The target was large ribosomal subunit protein bL17 from Acidimicrobiia.

Target sequence: MPGRPSKSRRLGGSAAHQRSMLANLVASLVAAESIVTTEAKAKAMQPVAEKLITKARKGGLHNHRQIVAFLNDREIADKLISDIGPRYANRAGGCTRILRVGPRYGDNAPMVRIELV

Starting minibinder sequence: HEIEKTQAYKEVRESLKKLLQYLLDFLGPDDDVSNEQKKEIFKVFVEDDGPKDDMEEDIKEAYRYAIENADELFEELKKEIEEENQ

A model of the two together, with the target as the first chain:
Amino acid sequence: MPGRPSKSRRLGGSAAHQRSMLANLVASLVAAESIVTTEAKAKAMQPVAEKLITKARKGGLHNHRQIVAFLNDREIADKLISDIGPRYANRAGGCTRILRVGPRYGDNAPMVRIELV
Amino acid sequence: HEIEKTQAYKEVRESLKKLLQYLLDFLGPDDDVSNEQKKEIFKVFVEDDGPKDDMEEDIKEAYRYAIENADELFEELKKEIEEENQ
């Protein structure tokens, strides 16, 4: 399905584009280990991030394939698999936390910080 | 609803169904990530996907409709996907 140029955006985009918003948020969290975003996005991404960390802990070909497919970013996937997964080897979930930051100027969106524990 | 009969809505709906197929496969069964969490993730995607200034007006209207009805759309699409997988 993905693979055609998305420059014109006649629809909201291909399946690859829609997936990349959440993937980009999670990739940002993996890269920076602490990011600021809207509360809605943080709450949506949190179970995804925890799932990816669990997949990285468990390992195996299937889990690694799912991580690479979701992130579509080899470097970030490698960090998750080689660094973050092992870092939380003795945890069964709870590897992220959400901290309130306050409303964003303009649209007053509630902002939070989501970070690795 | 009249928007649901448009070609624009059919295209938007099909795009969102493919997104949900991917999300359900990645997130796994409901006892791991709950149905309500999956719905909230889906709604974030729908809101992020449109409407955008560079879209045609009928597509923008289809996205506005999808956003307004996202709870029902999620349940409809999830049911369709589950029936197709049986």

All structures and effects on binding described here were computed, and none was tested by experiment.

In round 1, Val44Ile+Asp48Lys reduced predicted binding relative to the starting design, which remained the baseline. Both positions lay in binder helix 2, where Val44 had rested against target Ala44 and Asp48 against target Met21. The variant could not be placed reliably on the target. Reversing a negative charge opposite a basic protein may have been unfavorable, but its effect could not be separated from that of the larger isoleucine.

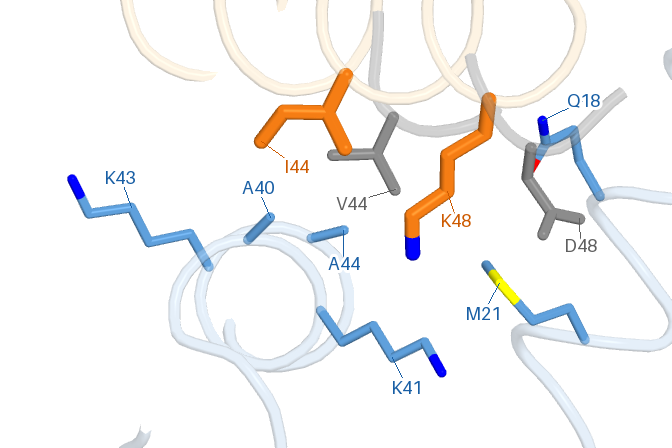
Binder Asp48Lys and Val44Ile near target Gln18, Met21 and Ala44, with old side chains in gray, new ones in orange and target residues in blue. In every panel, a dashed line is a polar contact in that particular model; the text counts only contacts that most of the models share.

Round 2 tested Glu11Lys+Tyr22Lys+Leu27Tyr in helix 1, and the variant underperformed in silico. In the baseline, binder Glu11 lay against target Leu11, Tyr22 against target Arg19 and Phe70, and Leu27 made a backbone hydrogen bond to target Lys51. No dependable complex emerged after the replacements. Lysine at position 22 would have removed a ring and brought positive charge near an arginine, one plausible cost among the three.

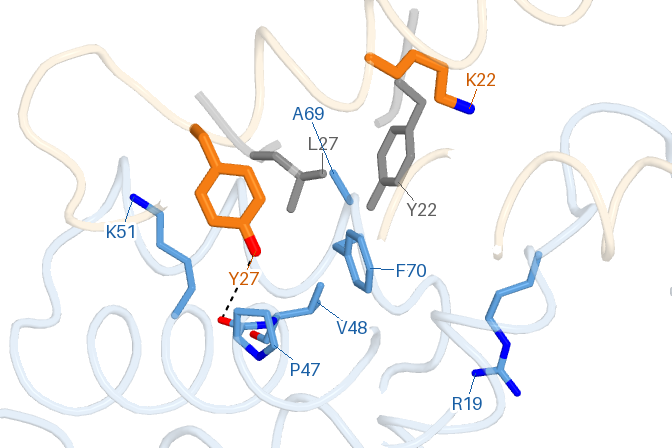
Binder Leu27Tyr and Tyr22Lys with target Arg19, Val48, Lys51 and Phe70.

With Glu11Asp+Tyr22Phe+Asp49Glu in round 3, predicted binding was essentially unchanged, and the baseline was kept. On the binder, the shorter Asp11 only grazed target Leu11, while Phe22 retained target Phe70 but lost Arg19. Binder Glu49 lay against target Gly12, giving up the aspartate's hydrogen bond to target Gln18. Neither that bond nor the tyrosine hydroxyl appeared essential in this background.

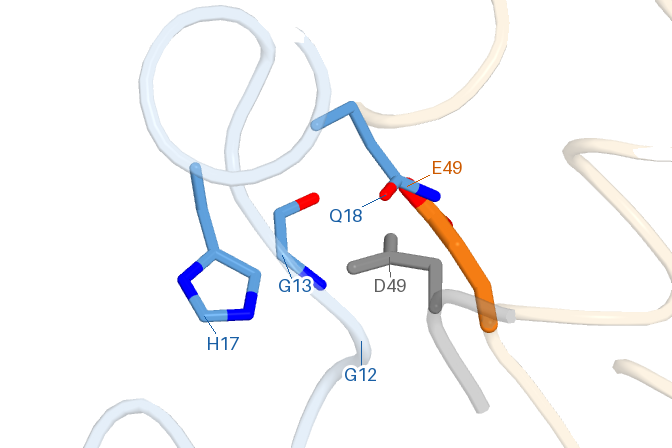
Binder Asp49Glu beside target Gly12, Gly13, His17 and Gln18.

Leu27Ser+Phe45Lys, in round 4, was inferior by the score. Phe45 in binder helix 2 had contacted target Gln18, Met21 and Leu22, and binder Leu27 had supplied the backbone bond to target Lys51. The variant's position on the target was uncertain. Exchanging two hydrophobic side chains for polar ones probably removed useful nonpolar surface.

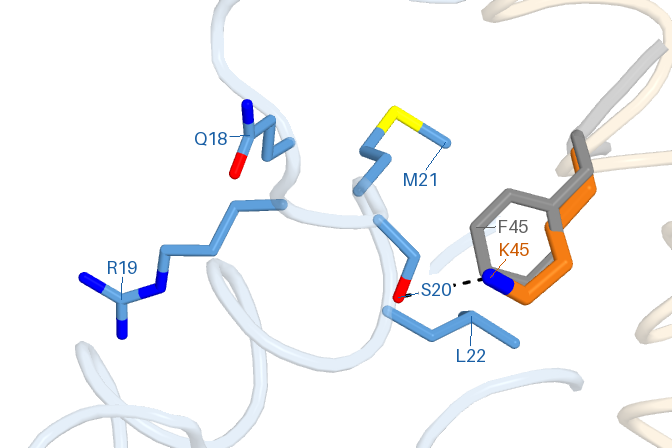
Binder Phe45Lys opposite target Gln18, Met21 and Leu22.

Round 5 introduced Leu19Glu+Asp48Val, which had a neutral predicted effect and was not retained. Binder Leu19 had simply touched target Gln18, whereas Glu19 hydrogen-bonded to it and to the backbone of target Ser14, and also met Ala15. Binder Val48 kept only marginal contact with target Met21. Elsewhere, binder Gln37 reached target Pro47 and binder Asp54 formed a salt bridge with target Arg10, but binder Phe26 lost target Val48. Gains and losses may have cancelled, particularly as new hydrogen bonds must compete with water.

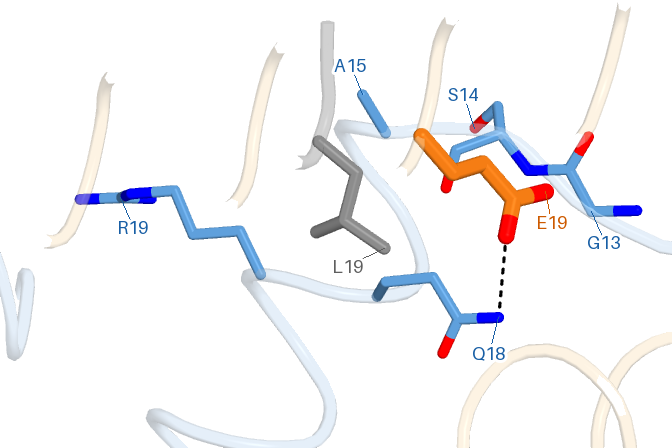
Binder Leu19Glu with target Ser14, Ala15 and Gln18.

In round 6, Lys18Met+Met55Leu left predicted binding about the same. Binder position 18 in helix 1, previously without a stable partner, now met target Pro5. In a binder loop, Leu55 settled against target Leu11, where methionine had only brushed target Arg9 and Leu11. The binder also shifted on the target. The added nonpolar contacts brought no evident advantage, and the starting design stayed as the baseline.

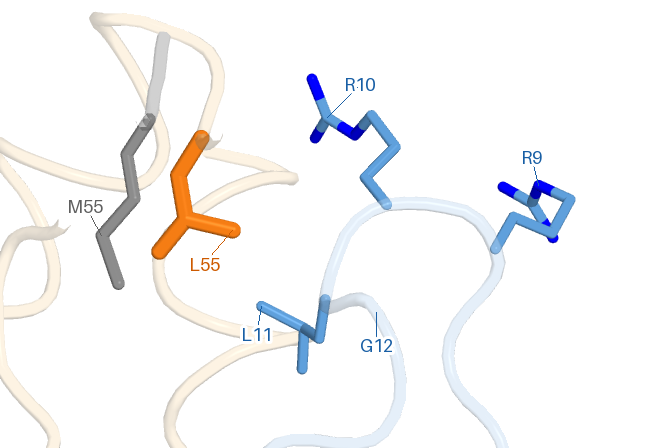
Binder Met55Leu next to target Arg9, Arg10 and Leu11.

Ser15Phe+Glu40Phe+Val44Phe improved predicted binding in round 7 and became the baseline. Binder Ser15 had lacked a consistent contact, but Phe15 lay along target Gly3, Arg4 and Pro5. In helix 2, Phe40 covered target Lys43 and Ala44, where glutamate had been unengaged. Binder Phe44 reached beyond the valine's partner, target Ala44, to Met21, Leu22, Ala40 and Lys41.

The binder moved as well: its Tyr22 traded target Arg19 for Met1 and Pro2, its Phe45 traded target Gln18 for Met1, and its Asp48 left target Met21. The rings probably helped by burying nonpolar surface, including the hydrocarbon stems of lysines, although no single replacement could be credited.

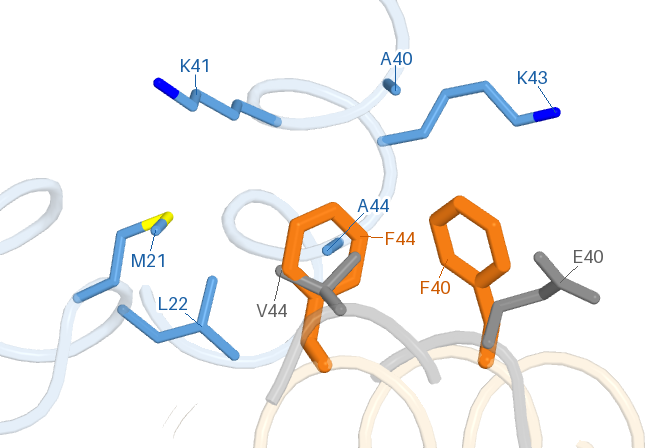
Binder Val44Phe and Glu40Phe with target Met21, Leu22, Ala40, Lys41, Lys43 and Ala44.

The predicted effect of Phe44Val+Glu56Phe in round 8 was negative. Valine at binder position 44 again reached only target Ala44, releasing Met21, Leu22, Ala40 and Lys41. Binder loop residue Phe56 leaned on target Lys7 and Arg9, where glutamate had skimmed Arg9 and Arg10, and binder Asp48 regained target Met21. These additions apparently did not compensate for the missing ring, which suggested an important role for Phe44 without isolating it.

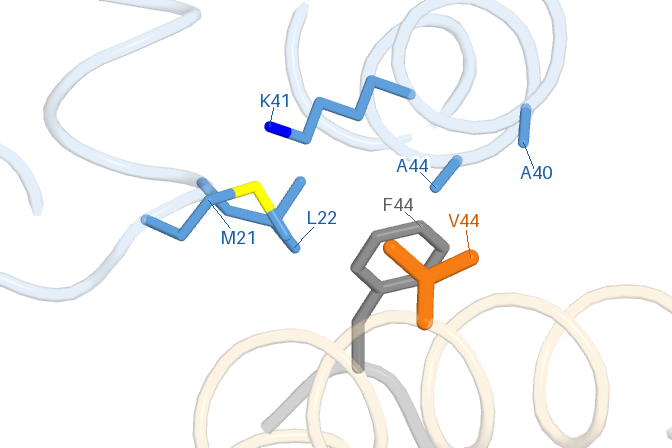
Binder Phe44Val facing target Met21, Leu22, Ala40, Lys41 and Ala44.

Round 9 combined Phe15Trp+Phe26Ile+Glu56Met and sharply reduced predicted binding. Phe26 in binder helix 1 had sat among target Val48, Lys51, Leu52, Lys55 and Phe70, with a backbone hydrogen bond to Lys55. The modeling yielded no trustworthy arrangement for the variant. A shorter, branched isoleucine may have filled that site poorly, or tryptophan may have been too bulky beside target Gly3, Arg4 and Pro5.

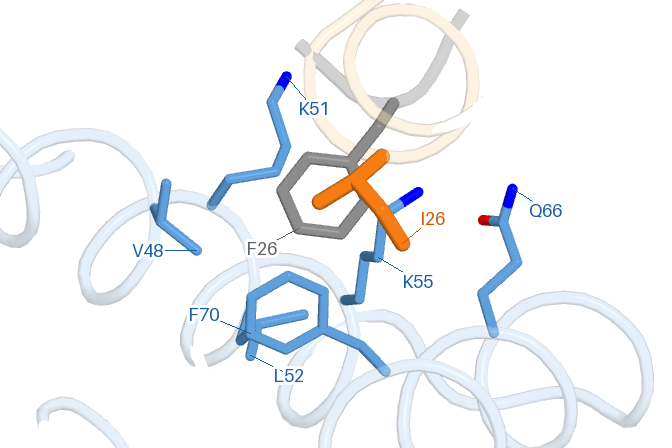
Binder Phe26Ile among target Val48, Lys51, Leu52, Lys55 and Phe70.

Two loop replacements, Lys52Arg+Asp54His, underperformed the baseline in silico in round 10. Binder Lys52 had made glancing contact with target Arg4, and arginine found no lasting partner. Binder Asp54 had bordered target Gly12, Gly13 and Ser14, while histidine only grazed Gly13. These faint contacts did little to explain the result. The cost may have been indirect, since binder Tyr22 lost target Met1 and Pro2, and binder Phe45 also lost Met1.

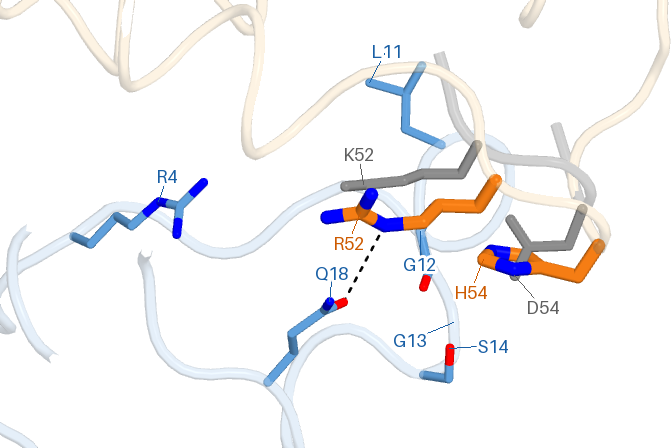
Binder Asp54His and Lys52Arg near target Arg4, Gly12, Gly13 and Ser14.

In round 11, Gln37Phe+Phe44Tyr was markedly inferior by the score. Binder Gln37 had been at the fringe of target Pro47, whereas Phe44 occupied the patch around target Met21, Leu22 and Ala44. No reliable binding geometry was obtained. Tyrosine adds only a hydroxyl, but burying that group without a hydrogen-bond partner could have been costly. The new ring at position 37 could also have interfered.

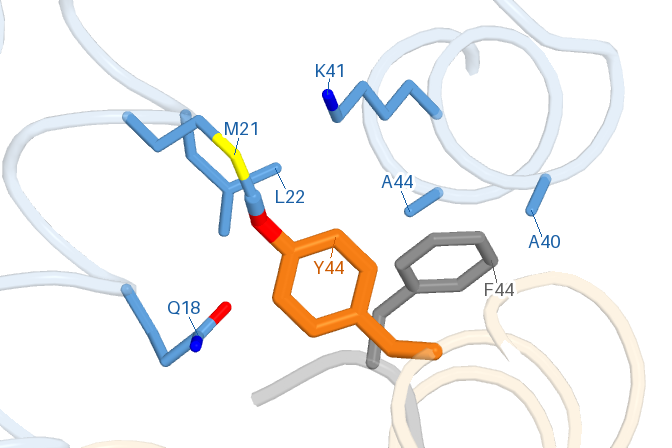
Binder Phe44Tyr with target Gln18, Met21, Leu22 and Ala44.

Phe40Glu+Phe44Lys+Glu56Ser, tested in round 12, was expected to hurt binding severely. It removed the binder ring that covered target Lys43 and Ala44 and the one that reached target Met21 and Leu22, while also altering a peripheral loop residue. The variant had no well-defined placement. Charged side chains were presumably poor substitutes on this largely nonpolar face of helix 2.

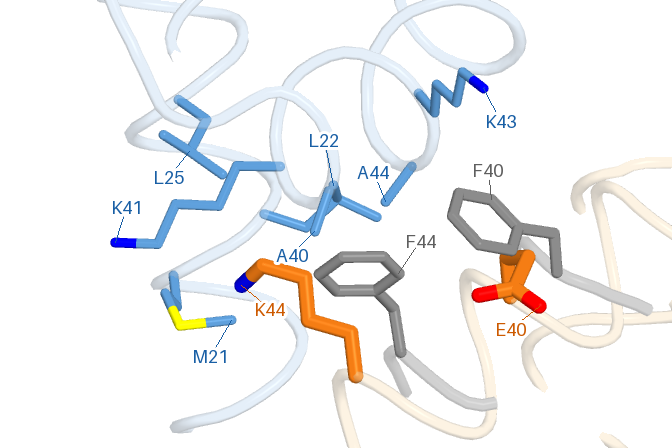
Binder Phe44Lys and Phe40Glu opposite target Met21, Leu22, Lys43 and Ala44.

In round 13, Ile41Val+Phe45Ile outperformed the baseline in silico, and both replacements were carried forward. Binder position 41 moved from target Pro47 and Val48 to Ala44. Binder Ile45 kept the phenylalanine's contacts with target Met1 and Leu22 but relinquished Ser20 and Phe70. Meanwhile, binder Leu27 gained target Val48, and binder Asp48 returned to target Met21. Smaller side chains that remained hydrophobic may have let helix 2 and its neighbors seat more comfortably.

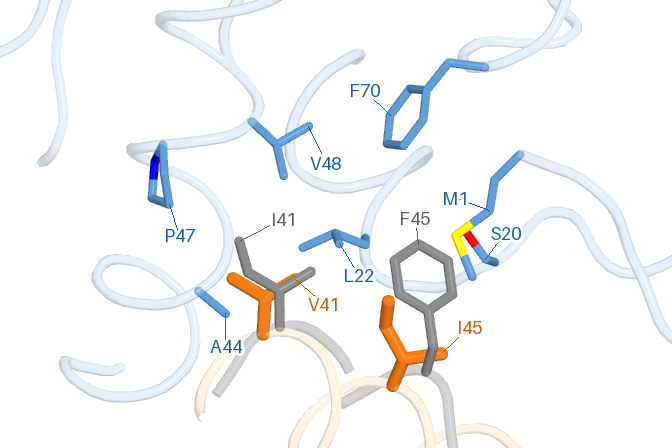
Binder Phe45Ile and Ile41Val with target Met1, Leu22, Ala44, Pro47, Val48 and Phe70.

Round 14 examined Asp32Trp+Val33Glu, whose predicted effect was strongly negative. In the loop after binder helix 1, Asp32 had formed a salt bridge with target Lys51, and Val33 had lightly touched target Pro47 and Lys51. Neither new side chain held a persistent contact. Loss of the salt bridge was the likeliest explanation, and an acid placed one position further along did not restore it.

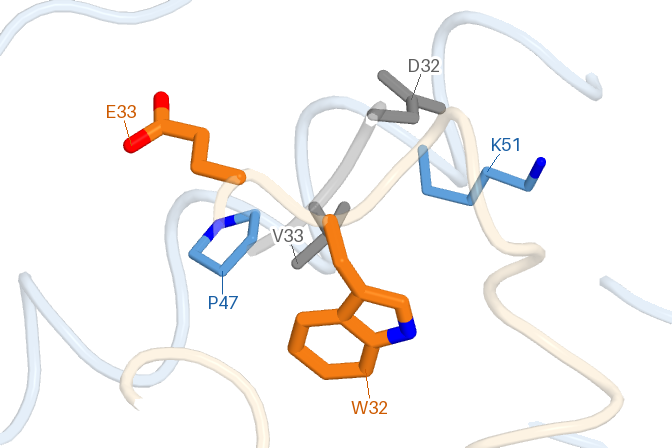
Binder Val33Glu and Asp32Trp beside target Pro47 and Lys51.

With Val41Tyr+Phe44Ser+Ile59Gln in round 15, predicted binding was greatly reduced. Binder Val41 had contacted target Ala44, Phe44 had covered target Met21, Leu22, Lys41 and Ala44, and Ile59 in helix 3 had rested on target Arg10 and Leu11. The new complex could not be modeled with confidence. Serine and glutamine probably sacrificed hydrophobic packing at two separate sites, and tyrosine may have crowded position 41.

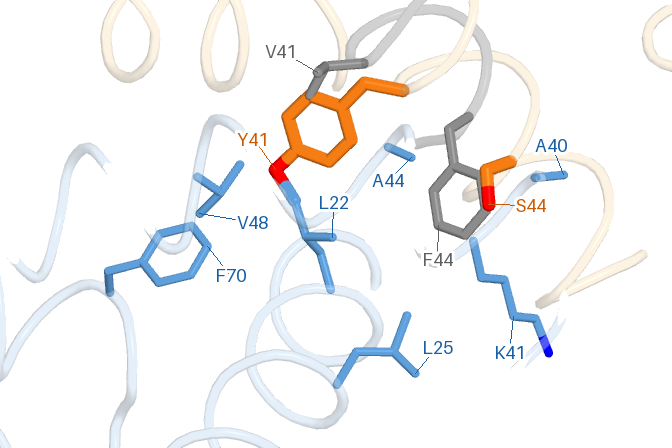
Binder Phe44Ser and Val41Tyr near target Leu22, Leu25, Lys41, Ala44 and Val48.

Leu27Asp+Phe40Tyr+Lys52Glu underperformed by a wide margin in silico in round 16. Binder Leu27 had lain against target Val48 while bonding through the backbone to target Lys51, and binder Phe40 had covered target Lys43 and Ala44. Binder Lys52 had scarcely reached target Arg4. Without a credible model of the variant, the cause remained open, although a carboxylate beside target Val48 and an extra hydroxyl at binder position 40 were both candidates.

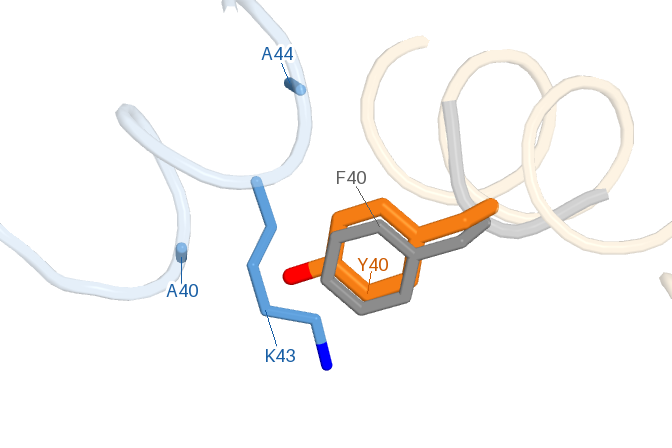
Binder Phe40Tyr with target Ala40, Lys43 and Ala44.

In round 17, Tyr22Met+Leu27Phe was superior by the score and became the baseline. Binder Met22 lay against target Met1, Arg4 and Pro5, whereas tyrosine had contacted Met1, Pro2 and Phe70. Binder Phe27 preserved the backbone bond to target Lys51 and extended the packing from target Val48 to Pro47 and Lys51. Binder Val33 also closed on target Pro47, although binder Phe26 lost target Phe70. Flexible methionine may have suited the target's N-terminal loop while the ring covered more of the target helix, but their contributions were not separated.

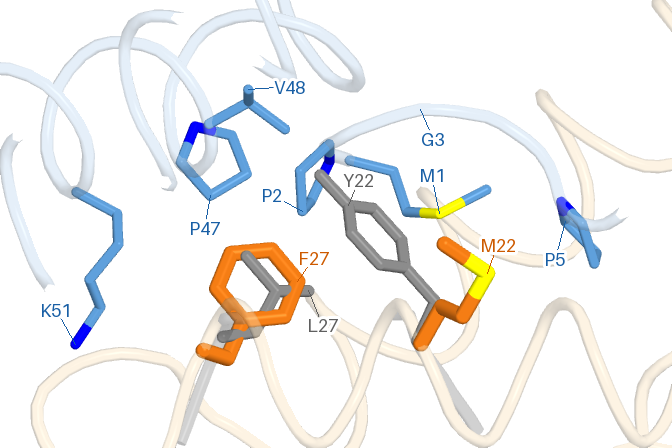
Binder Leu27Phe and Tyr22Met with target Met1, Pro2, Pro5, Pro47, Val48 and Lys51.

Phe15Tyr+Asp49Met, in round 18, was expected to hurt binding and was not adopted. In the baseline, binder Phe15 lay along target Pro5, Ser6, Lys7 and Leu11, and binder Asp49 formed salt bridges with target Arg4 and Lys7. Tyr15 instead met target Gly12 and hydrogen-bonded to the backbone of target Gly13, while Met49 touched target Gln18. The binder shifted, bringing its Phe26 to target Phe70 and its Tyr63 to target Leu11, but breaking the salt bridge between its Glu56 and target Arg10. The lost charge pairs plausibly outweighed the new contacts.

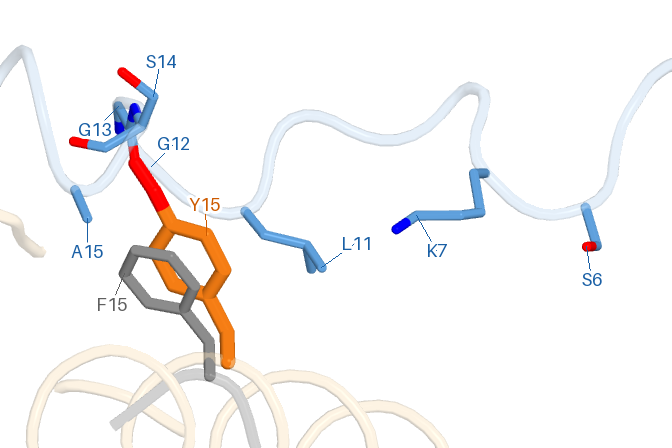
Binder Phe15Tyr near target Ser6, Lys7, Leu11, Gly12 and Gly13.

The best design overall was that of round 17, which carried Ser15Phe+Tyr22Met+Leu27Phe+Glu40Phe+Ile41Val+Val44Phe+Phe45Ile. Its predicted binding was greatly improved over the start, and its interface was modeled with confidence.

Final minibinder sequence: HEIEKTQAYKEVREFLKKLLQMLLDFFGPDDDVSNEQKKFVFKFIVEDDGPKDDMEEDIKEAYRYAIENADELFEELKKEIEEENQ

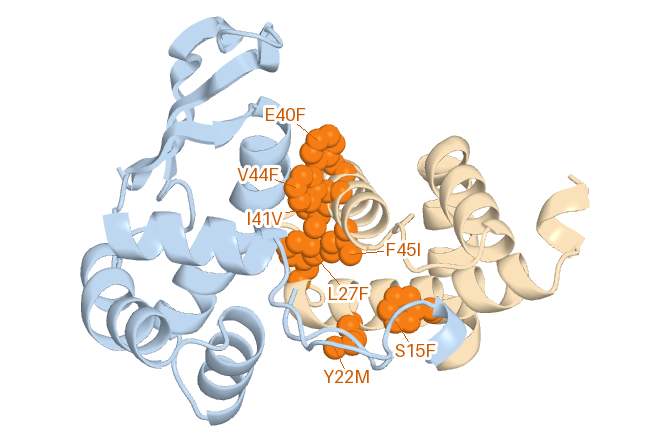
The whole final complex, with the target in pale blue, the binder in pale orange and side chains that differ from the start as orange spheres.

The predictions favored a binder with two hydrophobic helical faces bordered by acidic residues. On binder helix 1, Phe15 and Met22, supported by Leu19 and Leu23, covered the target's N-terminal segment, while Phe26 and Phe27 covered the target helix from Pro47 to Lys55. On binder helix 2, the preferred combination was phenylalanine at positions 40 and 44 with smaller aliphatic residues at 41 and 45, facing target Met21, Leu22, Lys41, Lys43 and Ala44. Binder Ile59 added packing against target Arg10 and Leu11. Around these contacts, binder acids paired with the target's basic residues: Asp30 and Asp32 with Lys51, Asp48 and Asp49 with Arg4, Asp49 also with Lys7, and Glu11, Glu56 and Asp58 with Arg10.

Because replacements were tested in groups, the features to avoid were inferred from combinations. The predictions disfavored variants that replaced Phe44, shrank Phe26, added a hydroxyl to the rings at 15 or 40, placed polar or charged side chains at 27, 45 or 59, or removed the salt-bridging acids at 32 or 49.